User: How does my starting design, a 66-residue minibinder, sit on bacterial ribose 5-phosphate isomerase B?

Target: MIGIASDHAGVDLKSFLIADLSRTGQPIRDFGPSGTESVDYPDFAQSLCRELQSGQVSRGILICGSGIGMSIAANRFRGVRAALVWNRETAALSRQHNNSNILVLPARFLDKPTALDIVNIWLSTDFEGGRHTRRVEKIELPG

Starting design: SAEEEMDQELIYYYSRLIAEAEEEGKPGIAQFYIKRMAQAFGLTEAEARERAAQYVRERDAARGNQ

Predicted starting complex, target first:
């Protein structure tokens, strides 16, 4: 199960990505919003990240205008590794090196084909492990 | 319909991604998107490759008219 959420700036891109992922049978849960009226992005980041922590979703996608707010909000959650990504290369590296479990997309700076490529590469790229495992483990603070 | 328009938009973007991956010398990525487009839209892989070739022809024709 993949979770997806946005703020008002990301709703159109979110809808496009859901349509793509649904065509390939990927189970997706949309955490909202459904409209383009102004909303508070931390509410949607929190809803998705809580379900990631509980194991109800295995990975998630967060979309806002710049991606910065969603990244900040998501990374407040223990065990969340949210990566702000803007191309295929950063999508792959965030998986390979950082074991990212939340993908953050900056809707104002991505066109649809780039976002489509990012999502598909991110979902299909494995964590490399090895020397990266210890580094990733250090991200979590004690206690 | 909105669903038909979304499907055509997706097919167009898959076609572009295939073509660009081939031009970048990334045949593994191109093949990934060929298979994904074929599965998603009930096409053969040959039909998906032809859609990518059509994208290239249309893009090149648009550039040649400048």
């Amino acid at each position: 199960m993949i979770g997806i959420a946005s703020d008002h700036a990301g709703v159109d891109l979110k809808s496009f990505l859901i349509a793509d992922l649904s065509r390939t049978g990927q189970p997706i849960r949309d955490f909202g919003p459904s409209g383009t009226e102004s909303v508070d992005y931390p509410d949607f980041a929190q809803s998705l990240c809580r379900e990631l922590q509980s194991g109800q979703v295995s990975r998630g996608i967060l979309i806002c205008g710049s991606g910065i707010g969603m990244s900040i909000a998501a990374n407040r959650f223990r065990g969340v590794r949210a990566a702000l990504v803007w191309n295929r290369e950063t999508a792959a590296l965030s998986r390979q090196h950082n074991n990212s479990n939340i993908l953050v997309l900056p809707a104002r700076f991505l066109d649809k084909p780039t976002a489509l490529d990012i999502v598909n590469i991110w979902l299909s790229t494995d964590f490399e492990g090895g020397r990266h495992t210890r580094r990733v483990e250090k991200i979590e603070l004690p206690g | 319909s909105a669903e038909e328009e979304m499907d055509q938009e997706l097919i167009y973007y898959y076609s572009r991604l295939i073509a660009e991956a081939e031009e970048e010398g990334k045949p593994g990525i191109a093949q990934f998107y060929i298979k994904r487009m074929a599965q998603a839209f009930g096409l053969t892989e040959a039909e998906a490759r032809e859609r990518a070739a059509q994208y290239v022809r249309e893009r090149d024709a648009a550039r040649g008219n400048q």

Reply: Two binder helices lie across a helical face of the target. The first covers target Phe16 with Met6, Leu10 and Tyr13, while the second brings Tyr33 to target Asp117 and Arg36 to target Asp20. All structures and effects here are computed, not measured.

User: What are Arg36Tyr and Ala40Trp likely to do to binding?

Reply: Likely diminish it greatly. Arg36 forms a salt bridge with target Asp20 and hydrogen bonds to target Thr24 and Asn120. Tyrosine lacks the charge, and tryptophan may crowd target Arg23, but the variant cannot be placed reliably.

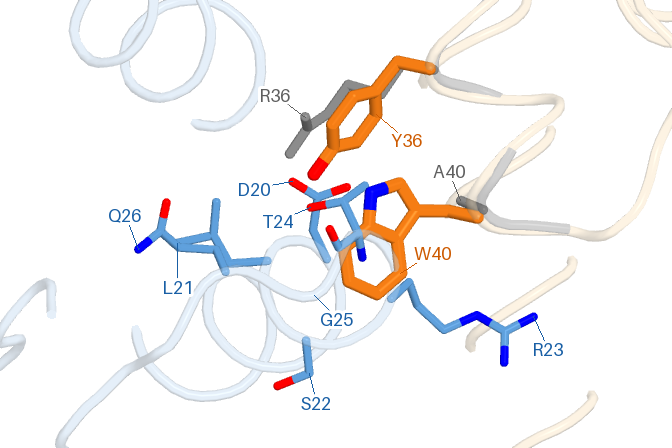
Arg36Tyr and Ala40Trp are overlaid on the starting pose near target Asp20, Arg23 and Thr24, with old side chains gray, new ones orange and target residues blue. In every panel, a dashed line is a polar contact in that particular model; the description keeps to bonds found in a majority of the models.

User: If we introduce Tyr13Lys and Glu24Asp, should the binder improve?

Reply: No, expect a steep decline. Lysine removes a ring lying against target Phe16, Lys112 and Pro113, and aspartate shortens the acid paired with target Arg88. No dependable pose emerges to show which matters.

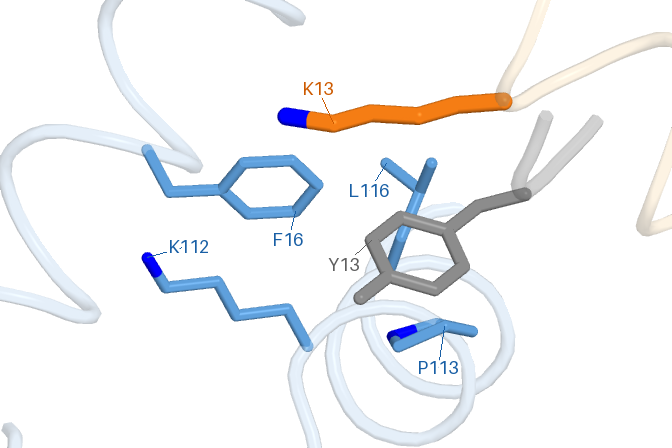
Tyr13Lys is shown beside target Phe16, Lys112 and Pro113.

User: How do Leu10Ser and Arg16Met affect the thermodynamic favourability of binding?

Reply: It is predicted to fall sharply. Ser10 hydrogen bonds to target Arg23 but gives up leucine's packing on target Phe16 and Ala19, which Met6 also loses. Met16 settles against target Pro113, apparently too little compensation.

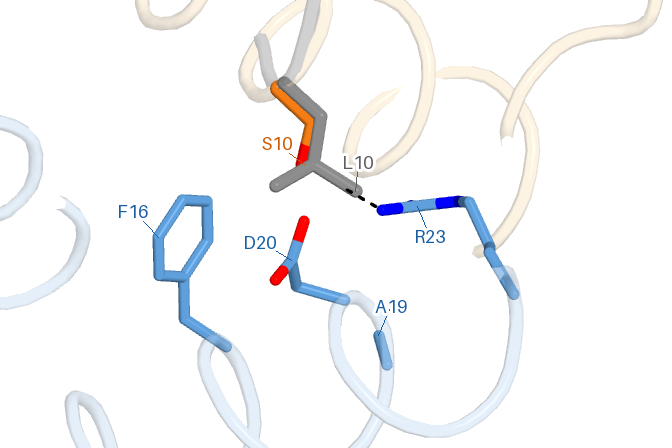
Leu10Ser appears among target Phe16, Ala19, Asp20 and Arg23.

User: What are Tyr14Phe and Lys26Arg likely to do?

Reply: Likely weaken binding severely, leaving no trustworthy pose. Phenylalanine lacks the hydroxyl that bonds to target Asp20, and arginine keeps a positive charge near target Arg88. The lost bond is a plausible cause, though not isolated.

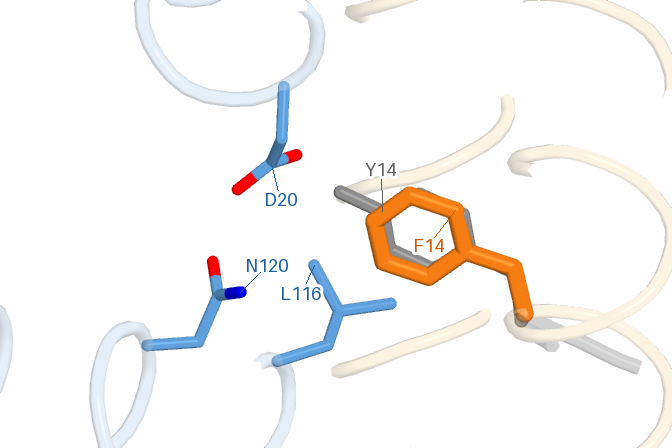
Tyr14Phe is drawn with target Asp20, Leu116 and Asn120.

User: Should we expect improvement from Tyr14Gly and Ile29Val?

Reply: No, expect a large decline, with the binder's placement uncertain. Glycine removes the side chain facing target Asp20 and may loosen the helix, while valine trims a residue resting on target Arg88.

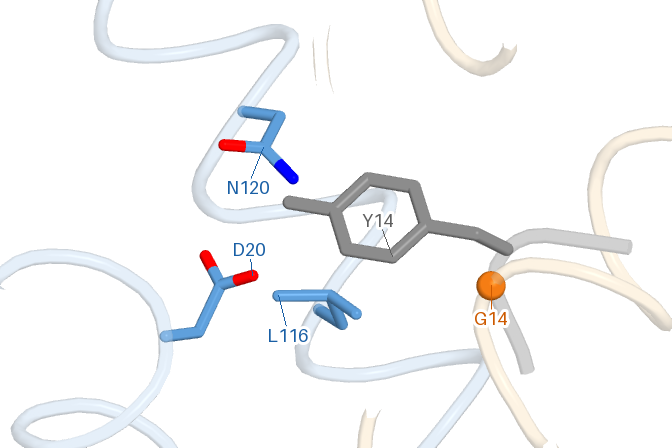
Tyr14Gly is shown near target Asp20, Leu116 and Asn120.

User: How does favourability respond to Glu9Asp and Ala40Met?

Reply: It drops steeply in the prediction. Aspartate may fall short of Glu9's partners, target Lys112 and Phe16, and methionine adds bulk beside target Arg23 and Thr24. Without a credible pose, both explanations are tentative.

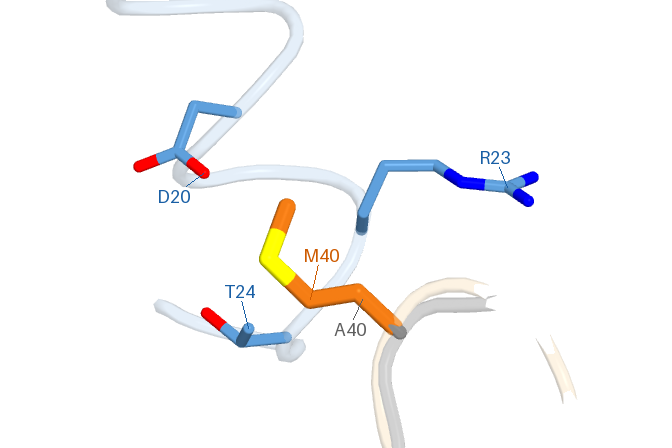
Ala40Met is overlaid on the earlier pose beside target Asp20, Arg23 and Thr24.

User: What is the likely effect of Leu10Met and Tyr33Asn?

Reply: Much weaker predicted binding, with no settled pose. Tyr33 hydrogen bonds to both the side chain and backbone of target Asp117, probably beyond asparagine's reach. Methionine may also disturb the packing on target Phe16.

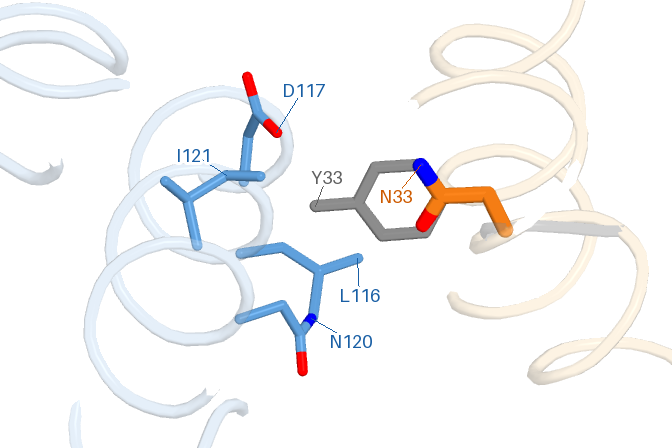
Tyr33Asn is overlaid on the earlier pose near target Asp117 and Asn120.

User: Would Tyr13Trp with Tyr33Thr improve the binder?

Reply: No, expect a major decline. Trp13 keeps tyrosine's partners, whereas Thr33 loses hold of target Asp117 and Asn120, and Arg36 loses its bond to target Thr24. That suggests position 33, without clearing tryptophan.

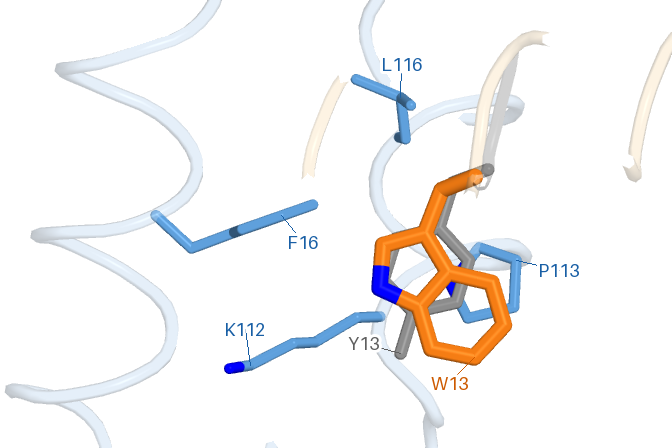
Tyr13Trp appears with target Phe16, Lys112 and Pro113.

User: How do Lys26Glu and Ala40Leu affect favourability?

Reply: It is predicted to go down. Glu26 escapes repulsion from target Arg88 but forfeits the salt bridge to target Glu89. Leu40 meets target Arg23, while Arg36 leaves target Thor24's side of the site, perhaps displaced by the added bulk.

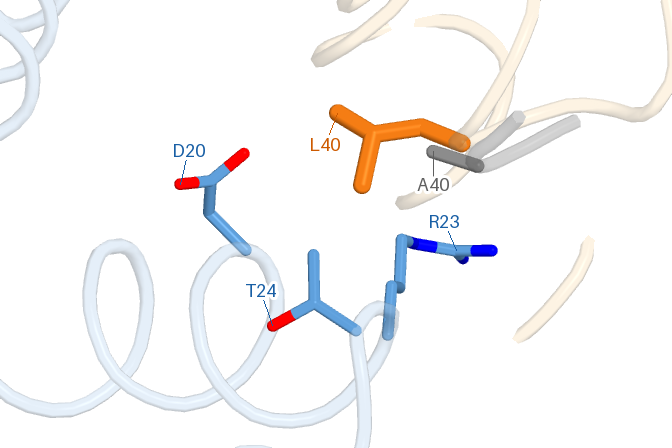
Ala40Leu is drawn beside target Asp20, Arg23 and Thr24.

User: What are Glu9Leu and Ala40Gly likely to do to binding?

Reply: Likely enhance it, so both enter the parent sequence, the best design so far. Leu9 loses the salt bridge to target Lys112, and both new residues only graze the target. Leu10 shifts toward target Arg23 and Leu116, and Glu3 gains a backbone hydrogen bond to target Arg23. The benefit may come from this resettling.

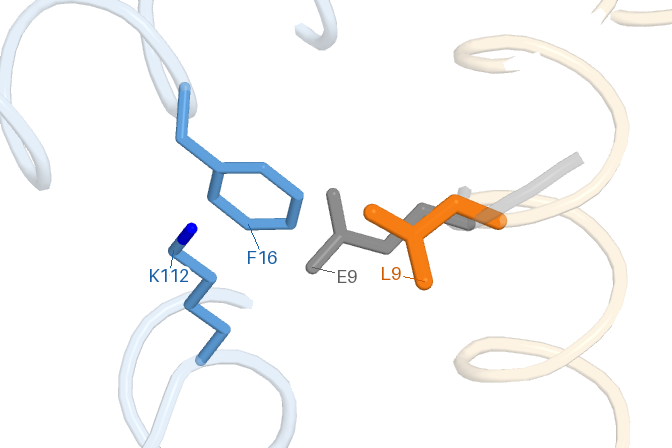
Glu9Leu is shown with target Phe16 and Lys112.

User: If we introduce Glu24Ala and Arg36Ile, should we expect improvement?

Reply: No, expect a decline. Salt bridges to target Arg88 and Asp20 both disappear. Ile36 rests against target Asn120, but a nonpolar contact seems a poor replacement for paired charges.

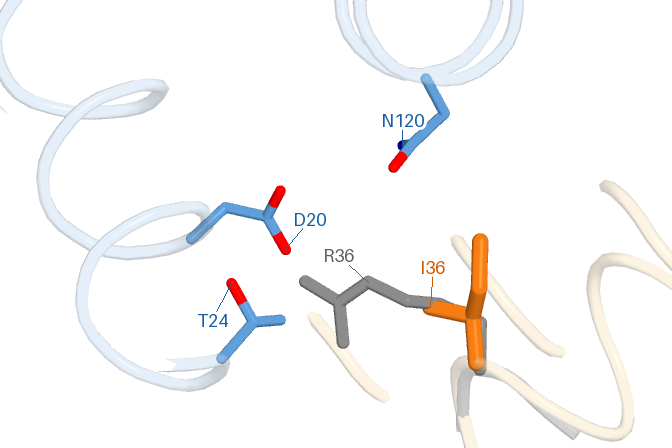
Arg36Ile appears among target Asp20, Thr24 and Asn120.

User: What happens to favourability with Lys26Leu and Tyr33Phe?

Reply: It is essentially unaffected in the prediction, so the parent sequence stays. Leu26 removes a like charge near target Arg88. Phe33 loses the hydrogen bonds but still lies against target Asp117 and Asn120, suggesting that the ring matters more than its hydroxyl.

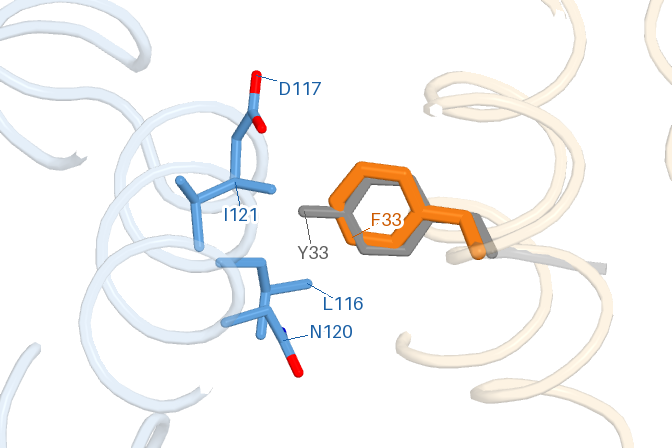
Tyr33Phe is drawn with target Leu116, Asp117, Asn120 and Ile121.

User: What will Tyr13Ala and Ala21Asp likely do?

Reply: Likely strengthen binding, and both join the parent sequence. Asp21 forms a salt bridge with target Arg88, where alanine has no lasting contact. Ala13 keeps only target Pro113, but Leu9 now packs against target Phe16 and Tyr12 against target Pro113. Either substitution could supply the gain.

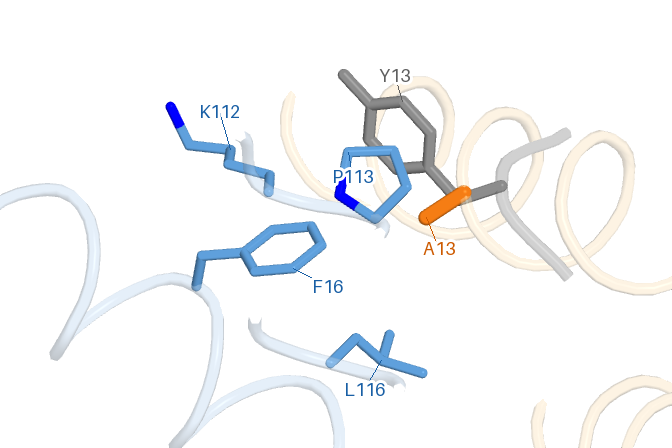
Tyr13Ala is shown near target Phe16, Lys112, Pro113 and Leu116.

User: Should Asp7Arg and Tyr33Phe improve the binder?

Reply: No, expect no meaningful change, and neither is kept. Arg7 turns a salt bridge with target Arg23 into a meeting of like charges. Phe33 loses its hydrogen bonds but adds contact with target Leu116, which may offset some of the cost.

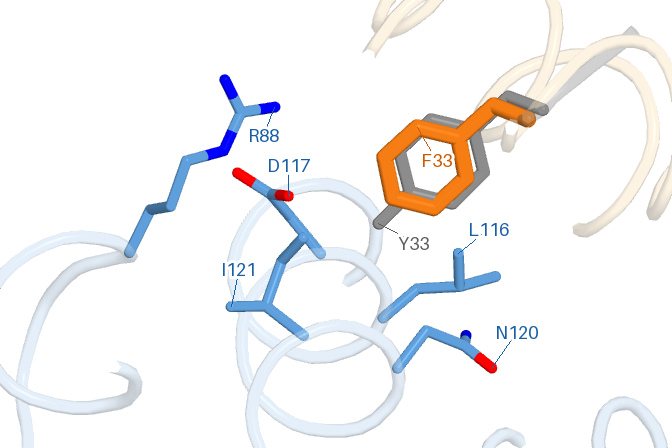
Tyr33Phe appears with target Leu116, Asp117 and Asn120.

User: How is favourability affected by Leu10Asp and Asp21Asn?

Reply: It is computed to fall greatly. Asp10 pairs with target Arg23, but puts a charge against target Phe16 and beside the acidic target Asp20, probably a costly setting. Asn21 reduces the salt bridge with target Arg88 to a hydrogen bond.

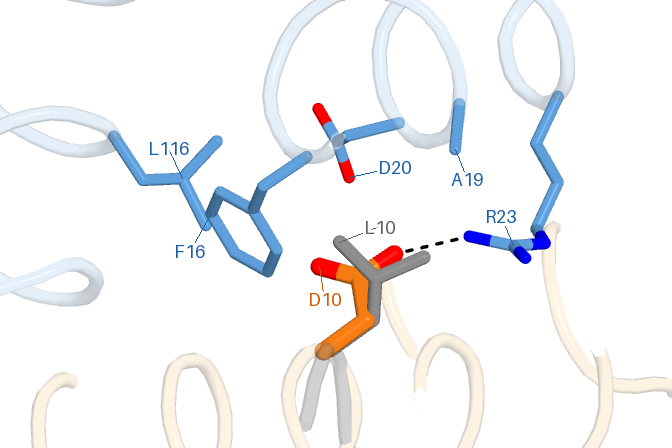
Leu10Asp is drawn among target Phe16, Asp20 and Arg23.

User: What are Phe32Leu and Phe41Met likely to do to binding?

Reply: Likely nothing much, so this round leaves the parent sequence unchanged. Packing by these positions on target Asn120 and Arg23 fades, while Arg16 and Gln39 gain hydrogen bonds to target Thr114 and Thr24, possibly compensating.

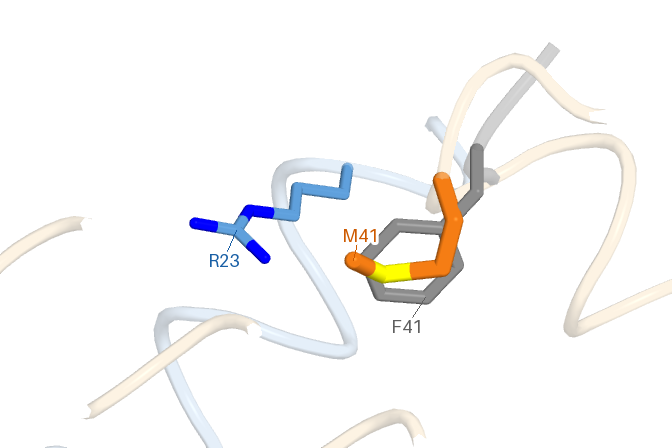
Phe41Met is shown beside target Arg23.

User: If we introduce Asp7Lys and Ala13Leu, should the binder improve?

Reply: No, expect a large decline. Lys7 loses the salt bridge to target Arg23. Leu13 reaches target Phe16 and Leu116, but Tyr12 leaves target Pro113 and Arg16 loses its salt bridge to target Asp111. Since Arg7 is tolerated in another pairing, Leu13 is the likelier cause, perhaps by shifting its neighbours.

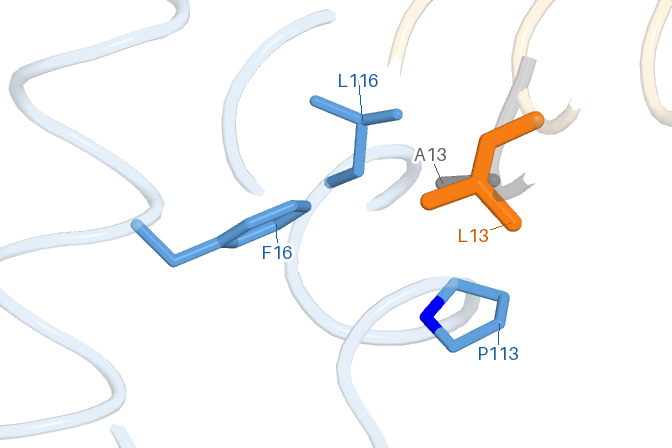
Ala13Leu appears with target Phe16, Pro113 and Leu116.

User: Which design comes out best, and what does this target want?

Reply: The best carries Glu9Leu, Tyr13Ala, Ala21Asp and Ala40Gly, and is predicted to bind far better than the start.

Final design: SAEEEMDQLLIYAYSRLIAEDEEEGKPGIAQFYIKRMAQGFGLTEAEARERAAQYVRERDAARGNQ

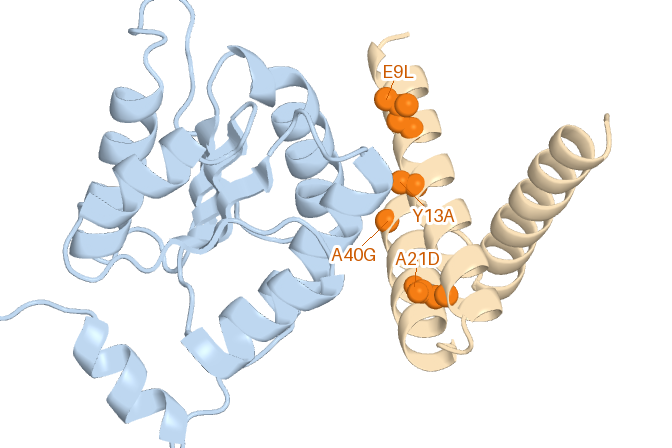
The final complex shows the target in pale blue and the binder in pale orange, with side chains that differ from the start as orange spheres.

The predictions favour nonpolar binder residues at 6, 9 and 10 over target Phe16, with Tyr14 and Arg36 as polar partners for target Asp20. They also favour an aromatic ring at 33 against target Asp117 and Asn120, an acid at 21 facing target Arg88, and small residues at 13 and 40. Binder positions 32 and 41 look more forgiving.

They disfavour serine or aspartate at 10, short polar residues at 33, bulk at 40, and replacing Tyr14 or Arg36. Because every round pairs two substitutions, each preference remains an inference.